A surface rich in charged and polar side chains poses an awkward problem for a binder: those groups are already well served by water, and covering them pays only if they get suitable partners in return. The site studied here, on a glucosamine-phosphate N-acetyltransferase from Planctomycetales, was such a surface, mostly helical, with a few nonpolar side chains among its arginines, glutamines and acids.

The target sequence: MTVTPPPGLVVRLMDARDLQRGFLETLSALKPTELSHEAAVSVFQRRLRSKVHTYVALLENQVIGTASLMIEPKFLHGGSAVGHIEDVAVRQSEQHHGIGLALMKHLFEVCQQAGCYKVILDCAPDVAPFYEKLGFHQWALGYRVDLQIQPTA

The starting design, a 90-residue minibinder: MLKEQKEVLKYAAMLKVAFKKDKKLVGMIQEAADLFVESYDEQSEDKFDKGDDIHVEVMKEIYKSGNEKAIYAGLDMLNAGNALYMMMLQ

A model of the two together, with the target as the first chain:
């Protein structure tokens, strides 16, 4: 059965006003945040300048889903690119309504237009079926080391 | 002048009126606006970066004020500056 997103859903690049449209609340569906709005402006601008792109799904002028995308230009594969997806979050009350699907389809289109030969992400095992239905397959192991946060910015 | 450059100046003017008694803040608002506009005219990422750093500090003061209209004007100024940045990178 095909899940269809709600009518009127908009998927686009985040802009600064989205911080006043429930962005931090929606992001907290993924992991609680303790970020003030003024600190969030700083993070938003640092992401812009570092080419970490934030996409939002909006319904009735409220952010109900978000995903991050970084496009990595490669020396390999004839100078093509890789799309890196991070921080996919959908507001709990809106899960199962095709919001994640709409976000991911938009990101695939962006990646195709940017010349990406693949799109990669990491996910917890319990959400793997969602990504597998989108055409992802498990291809590598994820490895992580935790580092101490520097006290000065 | 581009529409986005005019928008930077428009929102900067609104903010300068809202905070007219704070001459330091008014100066910072004007400096950020000038840097955003000049960054596109000169195709200078360095000027965008400097304007951005100043405007982030401006936003801290605007949020402290609690003036909701000023918050939106500050975010709109930022959106216009960011649009200039994005066009410069194309």
């Amino acid at each position: 059965m095909t899940v269809t997103p709600p009518p009127g859903l908009v998927v686009r690049l985040m802009d600064a006003r989205d911080l006043q449209r429930g962005f931090l609340e929606t992001l907290s569906a993924l992991k609680p945040t303790e970020l003030s709005h003024e600190a969030a402006v700083s993070v938003f601008q640092r992401r812009l300048r570092s080419k970490v792109h934030t996409y939002v799904a909006l319904l009735e002028n409220q952010v109900i889903g978000t995903a991050s995308l970084m496009i990595e230009p490669k020396f390999l594969h004839g100078g093509s690119a890789v799309g890196h997806i991070e921080d996919v979050a959908v507001r709990q009350s809106e899960q199962h309504h095709g919001i994640g699907l709409a976000l991911m389809k938009h990101l695939f289109e962006v990646c195709q237009q940017a010349g990406c030969y693949k799109v990669i992400l990491d996910c917890a095992p319990d959400v793997a079926p969602f990504y597998e239905k989108l055409g992802f397959h498990q291809w590598a192991l994820g490895y992580r080391v935790d580092l101490q946060i520097q006290p000065t910015a | 002048m581009l529409k986005e450059q005019k928008e930077v100046l428009k929102y900067a003017a609104m903010l300068k009126v809202a905070f007219k008694k704070d001459k330091k803040l008014v100066g910072m608002i004007q400096e950020a606006a000038d840097l955003f506009v000049e960054s596109y005219d000169e195709q200078s990422e360095d000027k965008f970066d400097k304007g951005d750093d100043i405007h982030v500090e401006v936003m801290k003061e605007i949020y402290k004020s609690g003036n909701e209209k000023a918050i939106y004007a500050g975010l709109d100024m930022l959106n216009a500056g960011n649009a200039l940045y994005m066009m410069m990178l194309q």

All structures and changes in binding described here were computed by a model judging predicted interfaces, and none was measured. The binder met the target through its third and fourth helices. Each step edited the incumbent, meaning the best design up to that point.

The first step changed F to I at position 48, where the binder's ring lay against target R49. Predicted affinity was essentially unchanged, and the starting design remained the incumbent. The isoleucine only grazed the arginine, and binder D49 and D53 lost interactions with it, while binder Y85 gained contact there, perhaps compensating.

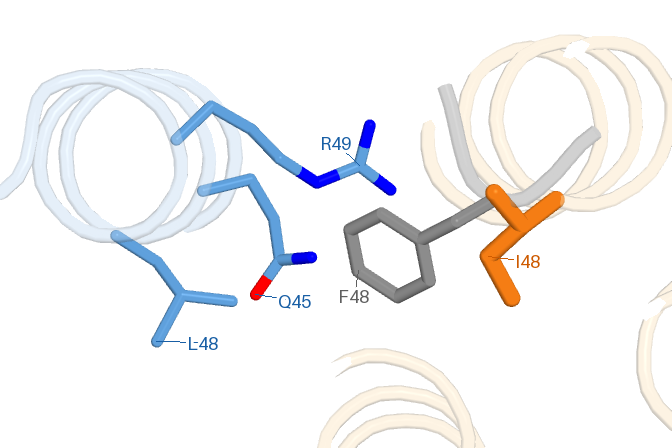
F to I at position 48 near target Q45, L48 and R49, with the old side chain gray, the new one orange and target residues blue. Here and below, any dashes link polar atoms that lie close in one sampled model; some don't hold up in repeat predictions, and the text doesn't count them.

The second step changed Y to D at position 72, a tyrosine resting on target R17 and Q20. Predicted affinity was higher, and the edit was kept. The aspartate gave up Q20 but stayed against R17 and formed a salt bridge with it. This exposed arginine apparently valued an opposite charge more than an aromatic neighbor.

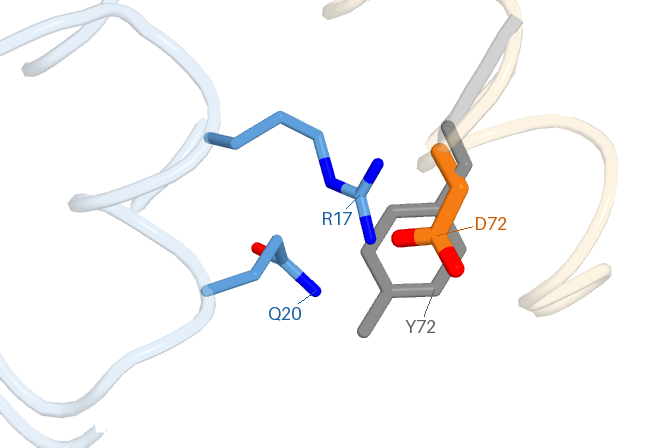
Y to D at position 72, with target R17 and Q20.

Step three combined K to P at position 23, D to N at position 49 and N to D at position 79. Binder K23 had no lasting target contact, D49 formed a salt bridge with target R49, and N79 touched target D15 and A16, hydrogen bonding to the latter's backbone. The variant had higher predicted affinity and became the incumbent with all three edits. P23 stayed clear of the target, N49 replaced the salt bridge with a hydrogen bond, and D79 added a hydrogen bond to the backbone of target R17. Backbone NH groups at the start of a helix suit a carboxylate, which may have outweighed the like charge of target D15, but no edit could be credited alone.

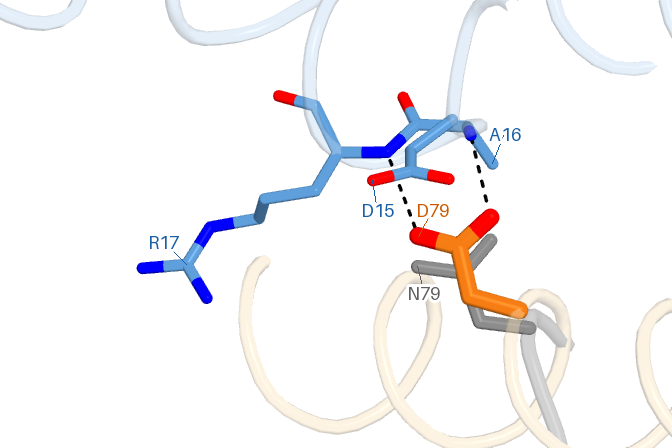
N to D at position 79, with target D15, A16 and R17.

Step four changed L to F at position 75, which sat against target A16, R17 and Q20. Predicted affinity was far lower, and the leucine stayed. The model could not place the variant reliably, so a poor fit for the larger, more rigid ring was only an inference.

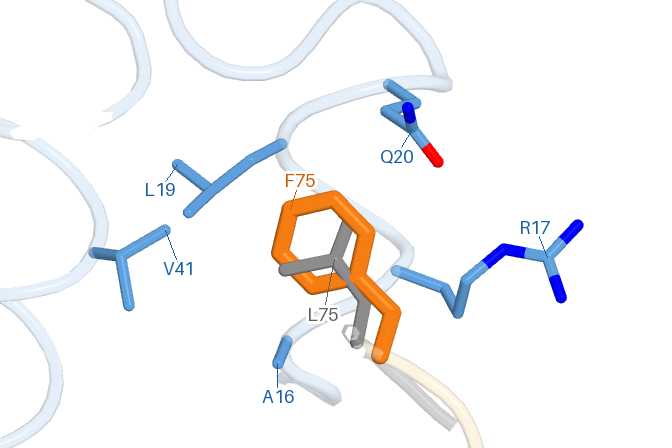
L to F at position 75, with target A16, R17, L19, Q20 and V41.

Step five changed N to W at position 49, D to N at position 52 and D to L at position 79. Binder N49 had hydrogen bonded to target R49, D52 had engaged target Q45 and R49, and D79 had held the backbone of target A16 and R17. The set gave lower predicted affinity and was dropped. W49 touched R49 without a hydrogen bond, N52 kept Q45 but lost the salt bridge, and L79 touched D15 and R17 without bonding to the backbone. Binder F48 and D53 also lost their hold on R49. The combined loss of polar pairings probably outweighed new contact between binder L78 and target A16.

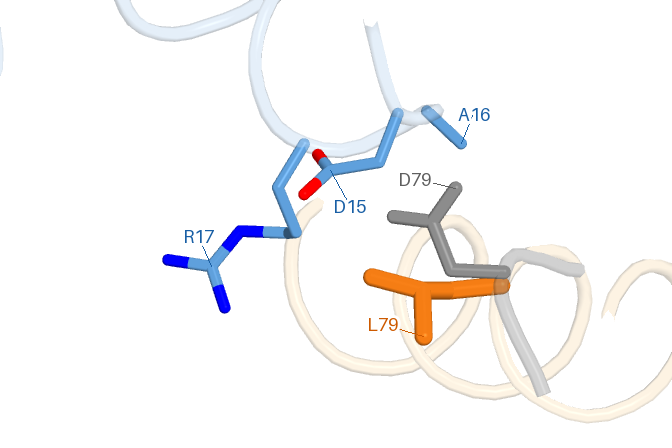
D to L at position 79, with target D15, A16 and R17.

In step six the edit was I to T at position 71, whose side chain leaned on target Q20. Predicted affinity was much lower, so the incumbent stood. Threonine scarcely reached Q20, and binder Y63 lost contact with target V41. The isoleucine's nonpolar bulk may have both covered the glutamine and supported the neighboring packing.

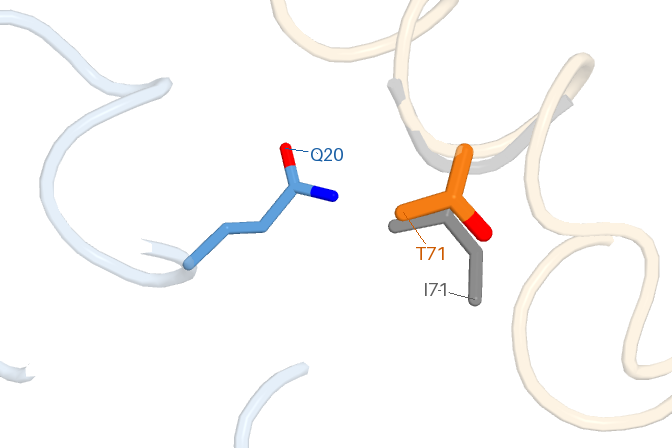
I to T at position 71, with target Q20.

Step seven changed Y to E at position 63, where the ring lay across target H37, E38 and V41. The edit was rejected with far lower predicted affinity. No trustworthy binding arrangement emerged, but losing a broad ring and bringing an acid close to target E38 were both plausible costs.

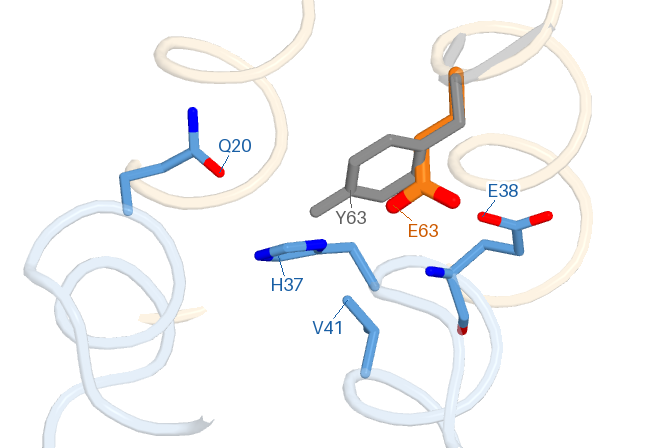
Y to E at position 63, laid onto the incumbent's pose, with target Q20, H37, E38 and V41.

Step eight changed L to Q at position 89, near the binder's C-terminus, where leucine made no consistent target contact. Predicted affinity came out higher, and this variant took over as incumbent. The glutamine hydrogen bonded to target K51, which likely extended the interface at its edge.

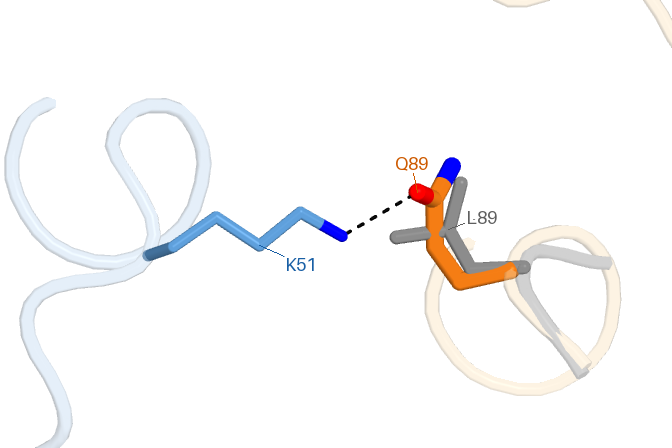
L to Q at position 89, with target K51.

Step nine changed D to R at position 52, D to A at position 53 and D to A at position 76. Binder D52 and D53 had formed salt bridges with target R49, D52 also bonding to Q45, while D76 had paired with target R17. With predicted affinity far lower, none of the edits survived. The variant's placement was uncertain. Stripping acids from the target's arginines and adding a positive charge beside R49 probably spoiled the charge match, though the individual costs were unknown.

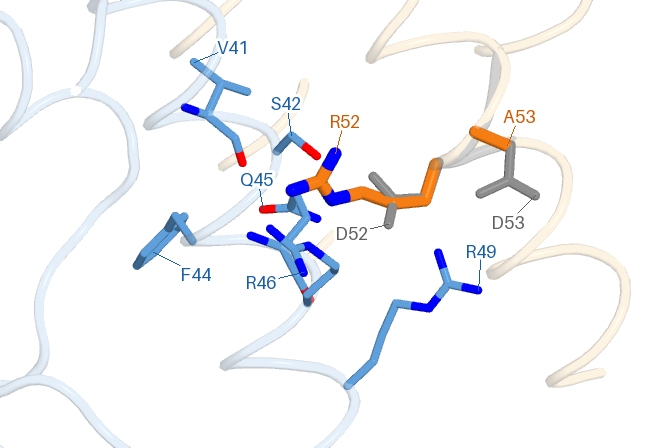
D to R at position 52 and D to A at position 53, laid onto the incumbent's pose, with target residues including Q45, R46 and R49.

Step ten changed N to D at position 49, L to D at position 75 and D to N at position 79. The outgoing residues had contacted, respectively, target R49, the patch of A16, R17 and Q20, and the stretch from D15 to R17. Predicted affinity was again far lower, and the incumbent was retained. The model settled on no dependable arrangement. Since positions 49 and 79 merely returned to their starting residues, suspicion fell on the charge replacing leucine, although that edit was never isolated.

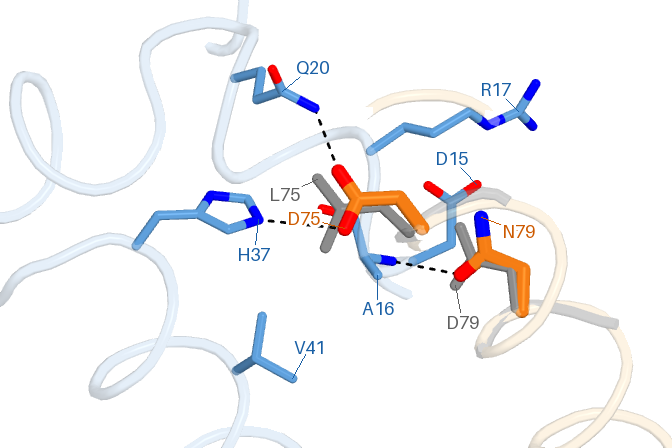
L to D at position 75 and D to N at position 79, with target residues including D15, A16, R17 and Q20.

Step eleven changed D to E at position 52, the partner of target Q45 and R49. The result was lower predicted affinity, and aspartate was kept. Glutamate preserved those pairings, and binder D72 gained a hydrogen bond to target Q20, but binder F48 and D53 lost their interactions with R49, and binder Q89 lost its bond to target K51. The extra methylene seemed to disturb the geometry its neighbors relied on.

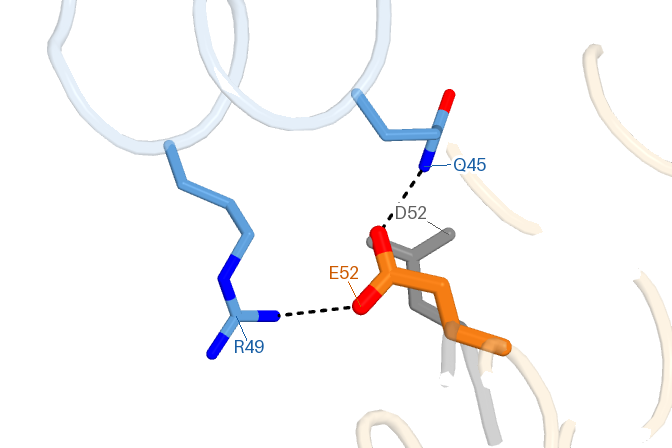
D to E at position 52, with target Q45 and R49.

Step twelve changed N to E at position 49, Y to A at position 63 and L to R at position 78. Binder N49 had bonded to target R49, Y63 had covered target H37, E38 and V41, and L78 had touched target A16 and Q45. Far lower predicted affinity ruled the set out. Without a credible modelled complex the cause stayed open, and either removing the ring or putting a long, charged side chain in the leucine's place could have contributed.

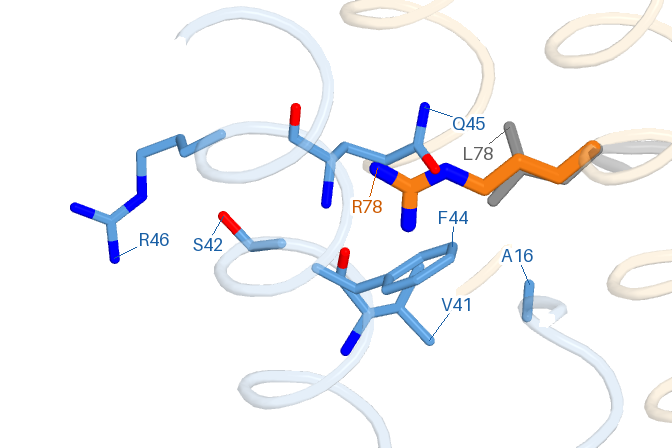
L to R at position 78, laid onto the incumbent's pose, with target residues including A16, V41, F44 and Q45.

Step thirteen changed Y to F at position 63, the ring over target H37, E38 and V41. Predicted affinity held roughly level, and the incumbent kept its tyrosine. Phenylalanine touched the same residues, suggesting that the ring did the work and the hydroxyl added little.

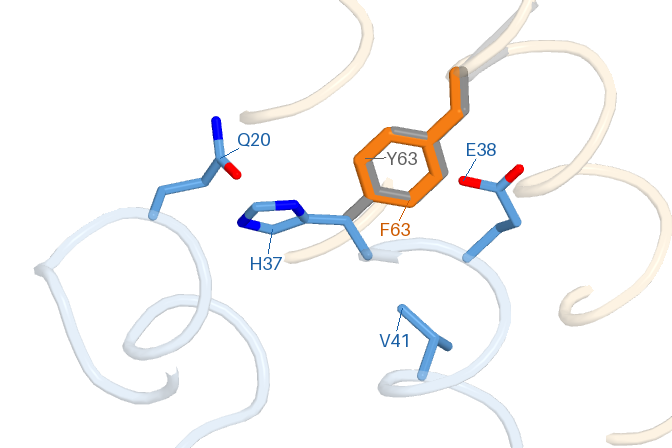
Y to F at position 63, with target Q20, H37, E38 and V41.

Step fourteen changed K to N at position 60, a lysine that by then only brushed target E38. Predicted affinity was lower, and the edit was discarded. Asparagine made similarly faint contact, so the contacts did not explain the result. Lysine's longer-range attraction to E38 or its greater helix preference might have mattered.

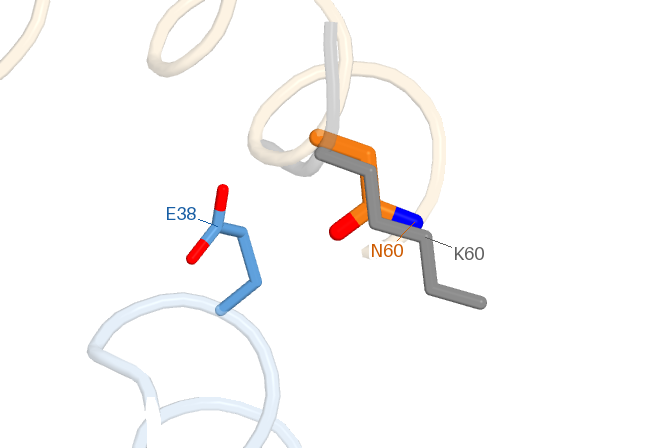
K to N at position 60, with target E38.

Step fifteen changed L to E at position 78, which nestled against target A16 and Q45. This gave far lower predicted affinity, leaving the incumbent in place. The model found no convincing way to seat the variant. A charge was probably costly in this nonpolar spot, consistent with the arginine variant of step twelve.

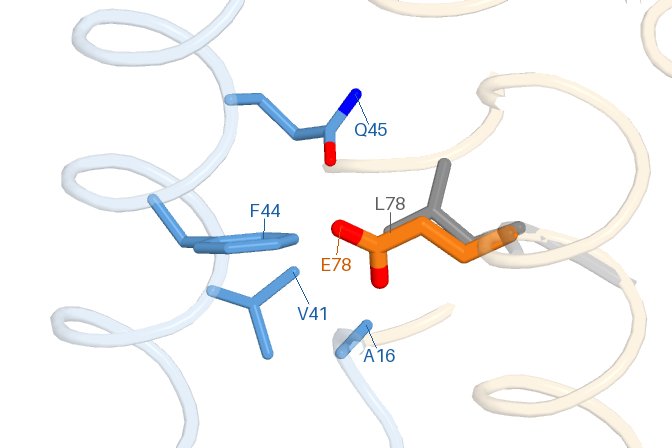
L to E at position 78, laid onto the incumbent's pose, with target A16, V41, F44 and Q45.

The best design overall was the incumbent from step eight: MLKEQKEVLKYAAMLKVAFKKDPKLVGMIQEAADLFVESYDEQSEDKFNKGDDIHVEVMKEIYKSGNEKAIDAGLDMLDAGNALYMMMQQ

It carried K to P at position 23, D to N at position 49, Y to D at position 72, N to D at position 79 and L to Q at position 89. Its predicted affinity was far higher than the starting design's, and its interface was modelled with confidence.

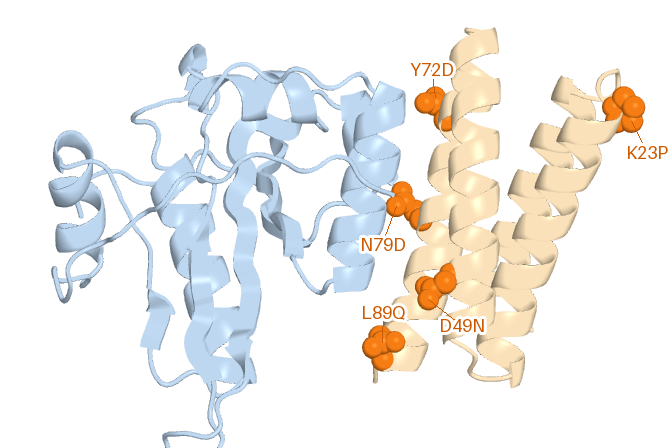
The final complex, with the target pale blue, the binder pale orange and side chains that differ from the start as orange spheres.

The predictions favored a nonpolar center flanked by well-matched polar groups. In the center, the binder did best with an aromatic ring at 63 over target H37, E38 and V41, isoleucine at 71 against Q20, and leucines at 75 and 78 around A16. On the flanks, the predictions favored aspartate at 72 for target R17, aspartate at 52 for Q45 and R49, glutamine at 89 for K51, and keeping lysine at 60. The acids at 53 and 76, asparagine at 49 and the backbone-binding aspartate at 79 belonged to the favored pattern too, though they were tested only in combinations. The changes to avoid were charges at 63, 75 or 78, a smaller polar residue at 71, a bulky ring at 75, a longer acid at 52, and wholesale removal of the acids facing the target's arginines.